# Antibody Fv variants against a DUF4911 domain-containing protein

The target was the DUF4911 domain-containing protein from Syntrophotalea acetylenica.

Target sequence: MLDKRWYVVSRRDIGYLRFILESYDGLLFMRTVDAATGTIEVGFHPSRRQDALALLHALSDEVGLAPADPPRLTDPPVV

Starting Fv, with heavy (HC) and light (LC) chains each numbered sequentially: VH: QVQLQESGPGLVKPSETLSLTCSVSGGSISSGVWTWIRQPPGKGLEWVGYIIFLGGTKYNPSLKSRITISVAPSKNHFSLELTSMTAADTAVYYCARLTFSEQDDSNYWGQGTLVTVSS VL: DIVMTQSPVSLPVTPGEPASISCNSSQSLVDDDGIRYLDWYLQKPGQSPKLMIYLASDRAFGVPDRFSGSGSGTDFTLKISRVEAEDVGVYYCMQWLKLPLTFGPGTRVDIK

Backbone model:
Amino acid sequence: MLDKRWYVVSRRDIGYLRFILESYDGLLFMRTVDAATGTIEVGFHPSRRQDALALLHALSDEVGLAPADPPRLTDPPVV
Amino acid sequence: QVQLQESGPGLVKPSETLSLTCSVSGGSISSGVWTWIRQPPGKGLEWVGYIIFLGGTKYNPSLKSRITISVAPSKNHFSLELTSMTAADTAVYYCARLTFSEQDDSNYWGQGTLVTVSS
Amino acid sequence: DIVMTQSPVSLPVTPGEPASISCNSSQSLVDDDGIRYLDWYLQKPGQSPKLMIYLASDRAFGVPDRFSGSGSGTDFTLKISRVEAEDVGVYYCMQWLKLPLTFGPGTRVDIK
Repeated sequence: MLDKRWYVVSRRDIGYLRFILESYDGLLFMRTVDAATGTIEVGFHPSRRQDALALLHALSDEVGLAPADPPRLTDPPVV
Repeated sequence: QVQLQESGPGLVKPSETLSLTCSVSGGSISSGVWTWIRQPPGKGLEWVGYIIFLGGTKYNPSLKSRITISVAPSKNHFSLELTSMTAADTAVYYCARLTFSEQDDSNYWGQGTLVTVSS
Repeated sequence: DIVMTQSPVSLPVTPGEPASISCNSSQSLVDDDGIRYLDWYLQKPGQSPKLMIYLASDRAFGVPDRFSGSGSGTDFTLKISRVEAEDVGVYYCMQWLKLPLTFGPGTRVDIK
């Protein structure tokens, strides 16, 4: 089971963040939760937690990562 | 202000290894995307590879088996080794700190160093 | 590899006139989030490349507003509304959606 962290980042920086994270082969798994707000989910294996968090800490000033709460699951509206 | 400068031999014999160093001043090499890009005379730009903080590396697949990019944090340098040089590798080699983010439009490039492979 | 092409190869311009440069990619440069992974660089004579436009349409710091970028999918355009003498050089588009990073072959902008 992956550990997960959530962040808000400028929408214009989502691509750069993905570019950086993909350079660390299997350390971090990123997905965009909401592109309009810049909310992203970052997952990592618990055995790699120290390395994953160190990378996220090093990135925080470079790309302005702001910790966020887990998103709430909601059903899509019935139309 | 971050400044980058390439250093190394301007002339390399065929089949030998090119070694270039990029010296970084005015900033720390501990974070950023530290990149090598080359430009054959009169031609366009080709990405060679990069190293990023905490040791991530990516290399151009067309050169992958010949490239090694490394960092020397204590000297604030990063380096390129390119083995088995041929005439096709003659180019100006740039080191750069590339950023693709809104928060930092500070793509810093060295002035470039011409490397000629002579038979 | 994503192949990048540019047109025209050479663009002689009169100062004060507009200029337009096209860049084309072999694959879409737009991801599922609508992010456009296309940057523009200017290499002035004798200098290193300088970032002008990032994310297809955003001007880098200090870049005059006469420069604008547009496009999506596989087709992107850089426009200069009024060319100045300092705008001379070779303009490169670059994609960073997929590795390897690839550049267009360049468009030379010169004063007539």

All structures and binding outcomes described here were computed, and none was measured experimentally.

## Design 1: HC I52M

HC I52, in CDR-H2, packed against target I20, S23 and Y24. Replacing it with methionine was predicted to be neutral, and the starting Fv remained the parent sequence. Methionine reached the same residues, suggesting that either hydrophobic side chain suited this patch.

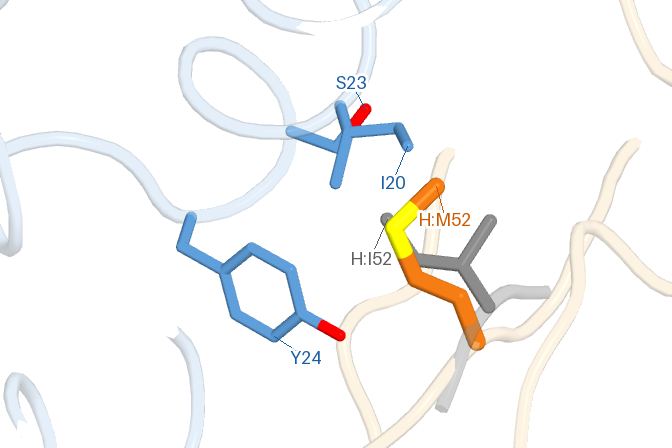
HC I52M beside target I20, S23 and Y24, with the old side chain gray, the new one orange and target residues blue. These views use one predicted model apiece and draw its polar contacts as dashes; a bond that most other predictions lack is treated as absent in the text.

## Design 2: HC F53Y + HC F100R

HC F53 (CDR-H2) lay against target A58 and L59 and made a backbone hydrogen bond to Y24, while HC F100 (CDR-H3) contacted target Y16 and F19. The design ranked higher and became the parent sequence. Tyrosine kept only the backbone bond and arginine only the Y16 contact. Elsewhere, some packing was lost, but LC D31 gained a salt bridge to target R18. That bridge may have contributed, although neither change could be credited individually.

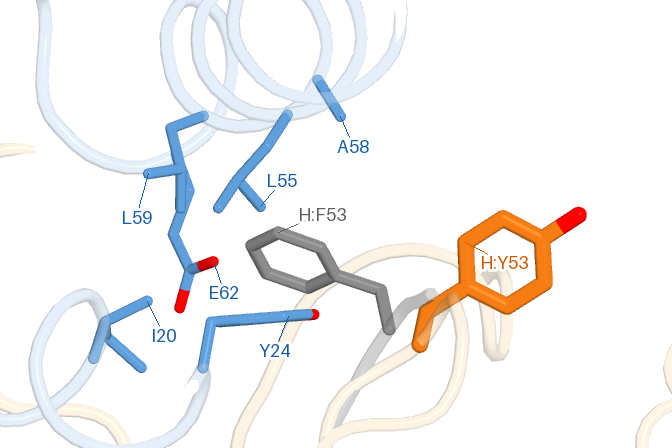
HC F53Y with target I20, Y24, L55, A58, L59 and E62.

## Design 3: HC E102S + LC K98Q

HC E102 (CDR-H3) hydrogen-bonded to target S10 and made a backbone bond to D13, whose negative charge lay near its own. LC K98 (CDR-L3) had no stable contact. The pair scored level with the parent sequence and was not kept. Serine exchanged the S10 bond for another to D13, so relief of repulsion may have been offset by lost contact.

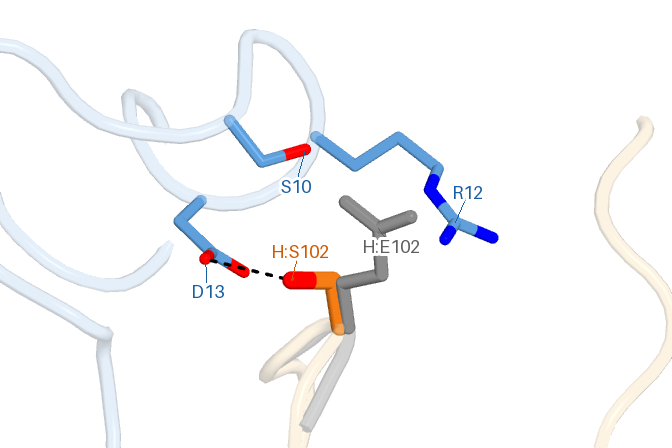
HC E102S with target S10, R12 and D13.

## Design 4: LC Y37I + LC L99P

LC Y37 (CDR-L1) rested on target G15 and hydrogen-bonded to R18, whereas LC L99 (CDR-L3) only grazed target F19. The modelled interface deteriorated. Neither new residue held a contact, and LC I35 came away from target I14 and G15. Isoleucine's shorter reach was a plausible cause, though proline may also have distorted its loop.

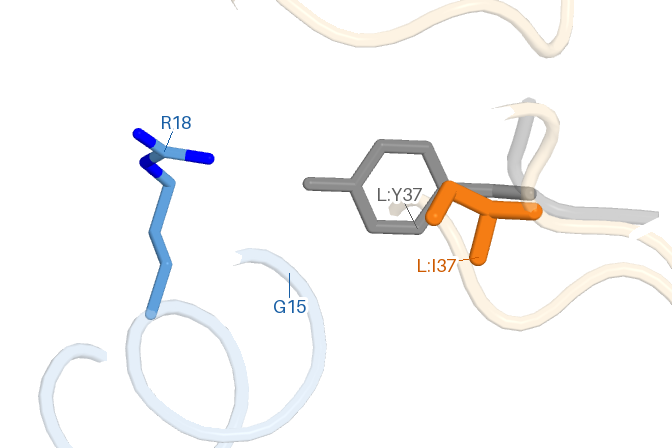
LC Y37I with target G15 and R18.

## Design 5: LC W96M

LC W96, in CDR-L3, covered target G15, Y16 and F19. With methionine there, the design scored far below the parent sequence. The complex could no longer be modelled with confidence. The broad indole ring probably filled the space over glycine and between the aromatic residues in a way that a slender, flexible chain could not.

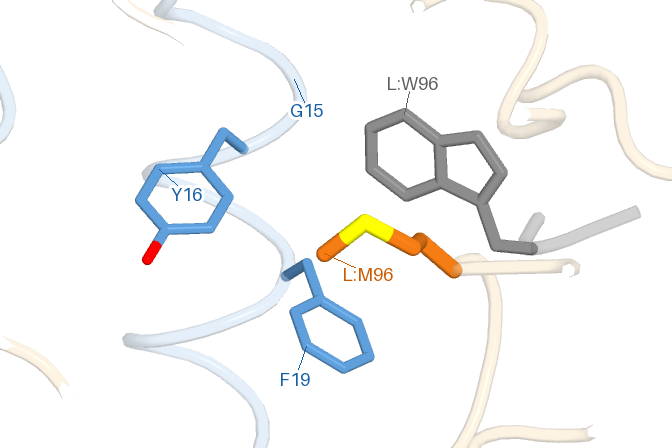
LC W96M with target G15, Y16 and F19.

## Design 6: LC Y37E

Glutamate replaced the LC tyrosine that contacted target G15 and R18. This change was predicted to be strongly deleterious. Glutamate scarcely reached G15 and formed no salt bridge with R18. Despite some new contacts elsewhere, HC V33 lost target F19 and LC I35 lost target I14. As with isoleucine, the missing ring seemed to matter, and a charge complementary to R18 did not compensate.

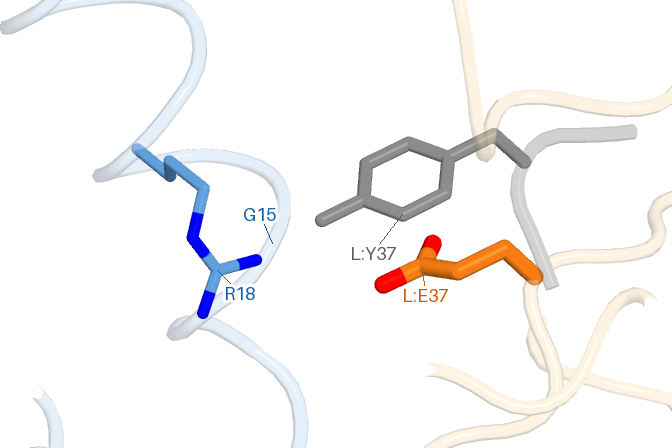
LC Y37E with target G15 and R18.

## Design 7: HC Y50F + LC L101F

HC Y50 (CDR-H2) and LC L101 (CDR-L3) both packed against target F19, and the tyrosine also hydrogen-bonded to target S23. The design ranked far lower, and no reliable binding orientation emerged. Loss of the hydroxyl, crowding of F19 by a larger LC side chain, or both could have been responsible.

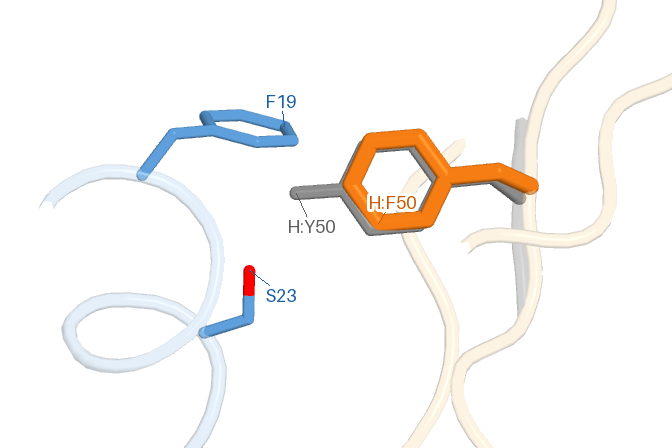
HC Y50F with target F19 and S23.

## Design 8: HC S31K + HC R100G

HC S31 (CDR-H1) brushed target E62, and HC R100 leaned on target Y16. Together, the changes were predicted to diminish binding sharply. The placement of the Fv became uncertain. Glycine may have removed packing and loosened CDR-H3, but an effect of the bulkier lysine could not be excluded.

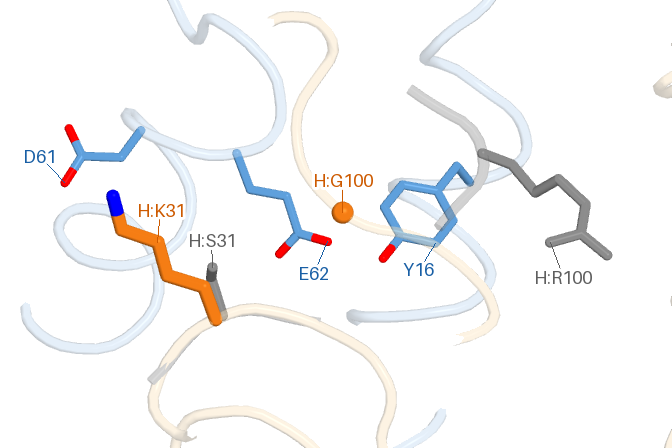
HC S31K + HC R100G laid onto the pose of the parent sequence, with target Y16, D61 and E62.

## Design 9: LC D31N + LC L55R

LC D31 (CDR-L1) formed a salt bridge with target R18, and LC L55 (CDR-L2) packed against target R12. This pair scored below the parent sequence. Asparagine lost the bridge, and LC D33 lost its hydrogen bond to target T32. The new arginine bonded to the R12 backbone but brought positive charges together. Both changes probably matched this basic part of the target less well.

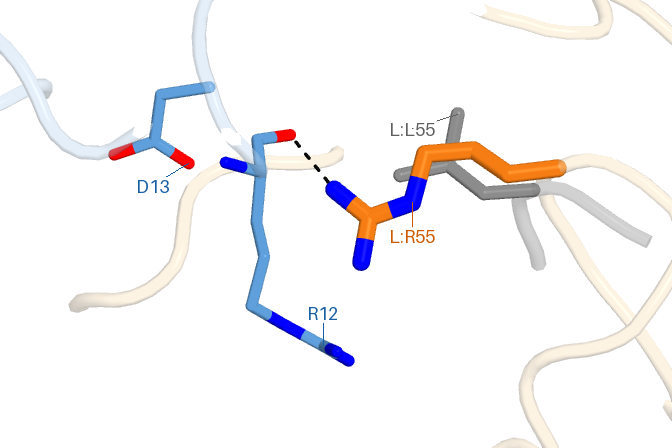
LC L55R with target R12 and D13.

## Design 10: HC G56P + LC L101E

HC G56 (CDR-H2) made only glancing contact with target S23 and Y24, while LC L101 sat against target F19. The combination was predicted to be deleterious. Proline packed against S23 and Y24, but glutamate largely withdrew from F19. HC Y53 gained contacts with target L59 and E62 while losing its backbone bond to Y24. Placing a charge beside the hydrophobic F19, or constraining CDR-H2, may have outweighed the added packing.

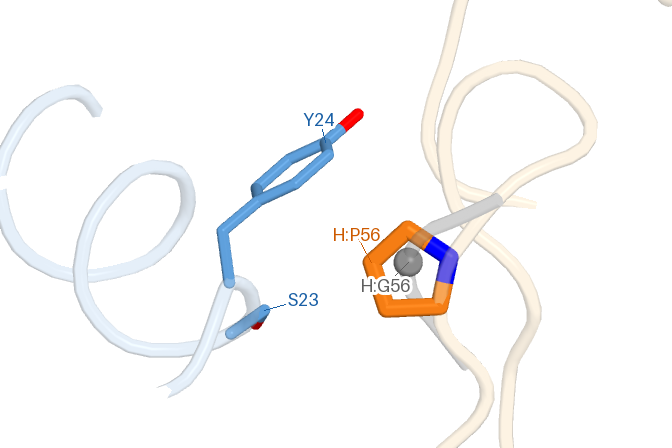
HC G56P with target S23 and Y24.

## Design 11: HC T99Y + HC Q103L

In CDR-H3, HC T99 contacted target Y16, and HC Q103 skimmed target S60, D61, E62 and G64. The modelled interface deteriorated severely, leaving no trustworthy arrangement from which to read contacts. Tyrosine may have been too large beside Y16, or leucine poorly suited to the polar surface nearby.

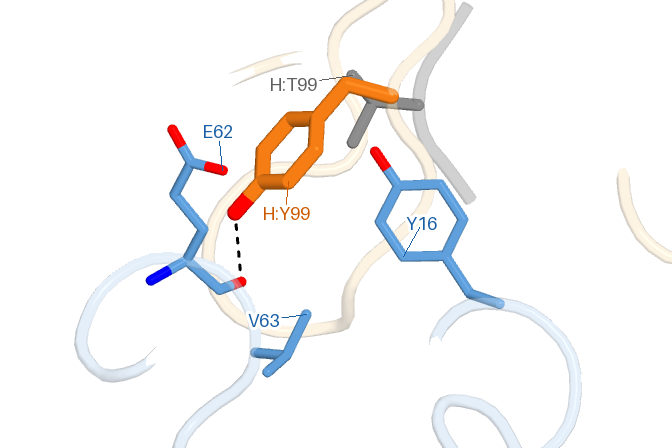
HC T99Y with target Y16, E62 and V63.

## Design 12: HC G56V

Valine replaced the HC glycine at the edge of target S23 and Y24. This single change was predicted to boost binding and was carried forward. Valine packed against both residues. HC Y53 gained packing with target I20 and L59 and a hydrogen bond to E62, although HC G32 lost its backbone bond to that glutamate. Valine apparently filled the same space as proline had, but here the backbone bond to target Y24 survived.

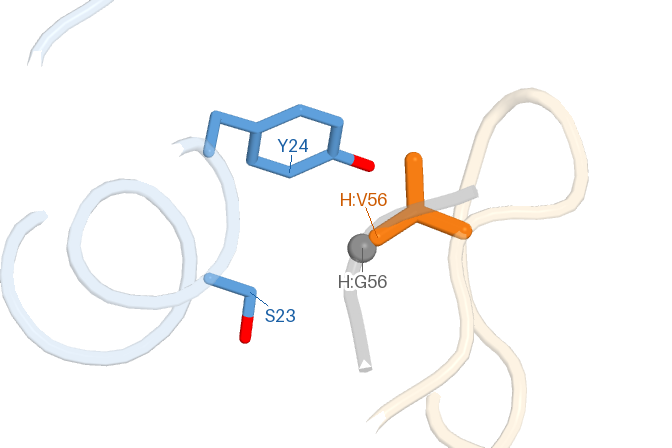
HC G56V with target S23 and Y24.

## Design 13: LC D33S + LC Y37I

In the new parent sequence, LC D33 (CDR-L1) formed a salt bridge with target R18 and a hydrogen bond to T32, and LC Y37 lay over target G15. The design ranked lower. Serine kept the T32 bond and added a backbone bond to target R11, but lost the bridge. Isoleucine hardly reached G15, and LC I35 again lost target I14 and G15. The recurrence suggested that tyrosine helped to seat CDR-L1, though the lost charge may also have mattered.

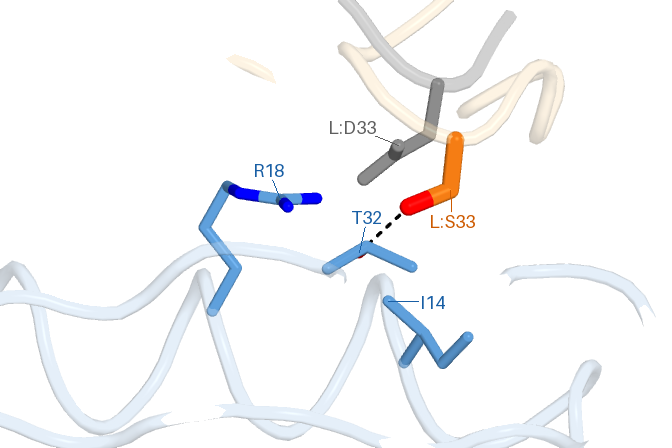
LC D33S with target I14, R18 and T32.

## Design 14: HC T99S + HC E102S

HC T99 now packed against target Y16 and E62 and hydrogen-bonded to Y16. HC E102 still bonded to target S10 and lay near the like-charged D13. The pair was predicted to be beneficial and entered the parent sequence. HC S99 hydrogen-bonded to target E62, while HC S102 packed against target R12 and added a bond to D13. HC D104 also no longer lay close to target E62. Small hydroxyl side chains probably suited these acidic surroundings. Because HC E102S had appeared in a neutral design, the gain may have depended on HC T99S or on the altered background.

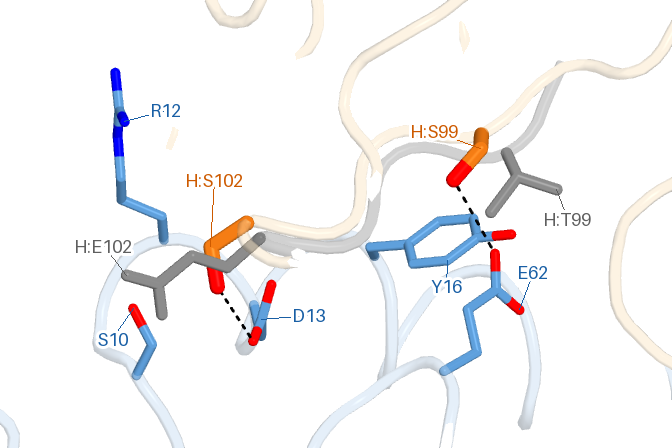
HC T99S + HC E102S with target S10, R12, D13, Y16 and E62.

## Design 15: HC I52M + HC Q103N

HC I52 contacted target S23 and Y24, and HC Q103 lightly touched target D61, E62 and G64. The ranking was essentially unchanged, so the parent sequence was retained. Methionine additionally reached target I20, while asparagine stayed peripheral. The contacts did not explain why the extra packing brought no gain.

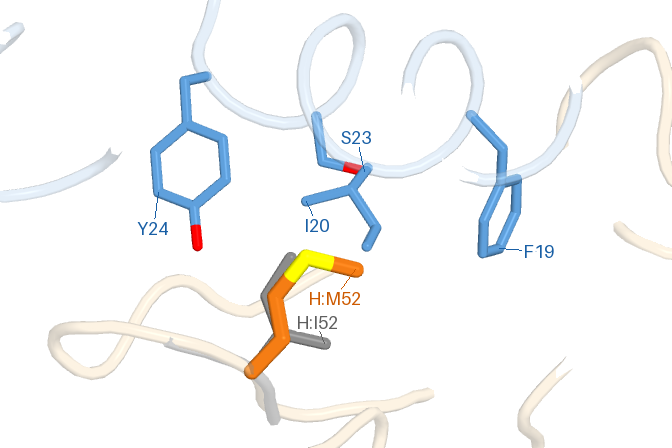
HC I52M with target F19, I20, S23 and Y24.

## Design 16: HC G32S + LC D33E

HC G32 (CDR-H1) just reached target E62, while LC D33 engaged target R18 and T32. The design scored below the parent sequence. Serine made only marginal contact with target Y16 and E62. Glutamate kept the salt bridge and hydrogen bond but lost packing against T32, and LC D32 gained a bridge to target R18. These shifts offered no clear explanation, though either larger residue may have strained its loop.

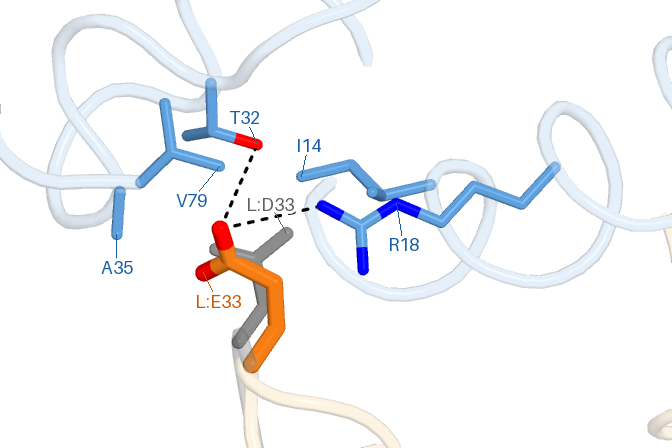
LC D33E with target I14, R18, T32, A35 and V79.

## Final sequence: HC F53Y + G56V + T99S + F100R + E102S

Design 14 was the best overall. It ranked far higher than the starting Fv, with a confidently modelled interface and an unaltered LC.

Final sequence: VH: QVQLQESGPGLVKPSETLSLTCSVSGGSISSGVWTWIRQPPGKGLEWVGYIIYLGVTKYNPSLKSRITISVAPSKNHFSLELTSMTAADTAVYYCARLSRSSQDDSNYWGQGTLVTVSS VL: DIVMTQSPVSLPVTPGEPASISCNSSQSLVDDDGIRYLDWYLQKPGQSPKLMIYLASDRAFGVPDRFSGSGSGTDFTLKISRVEAEDVGVYYCMQWLKLPLTFGPGTRVDIK

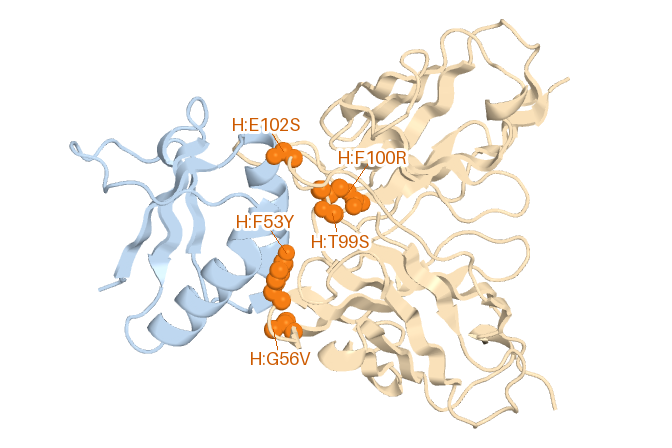
The final complex, with the target pale blue, the binder pale orange and side chains that differ from the start as orange spheres.

## What the predictions favored

Over target G15, Y16 and F19, the predictions favored aromatic and hydrophobic side chains. Single changes supported LC W96 and LC Y37 most directly, while HC V33, HC Y50 and LC L101 completed the packing. Near target I20, S23 and Y24, they favored valine at HC 56, alongside HC Y53 and either isoleucine or methionine at HC 52.

Around this core, the favored design paired opposite charges: LC D31 and D33 with target R18, LC D58 with target R12, HC K58 with target D25, and HC R97 with target E62. Serines at HC 99 and 102 supplied hydrogen bonds to target E62 and D13, respectively.

The predictions argued against replacing the rings at LC 37 and 96. Paired changes also cautioned, less conclusively, against removing acidic residues facing target R18, adding positive charge near target R12, placing charge or bulk at LC 101, deleting the HC Y50 hydroxyl, enlarging HC 99, or putting glycine at HC 100.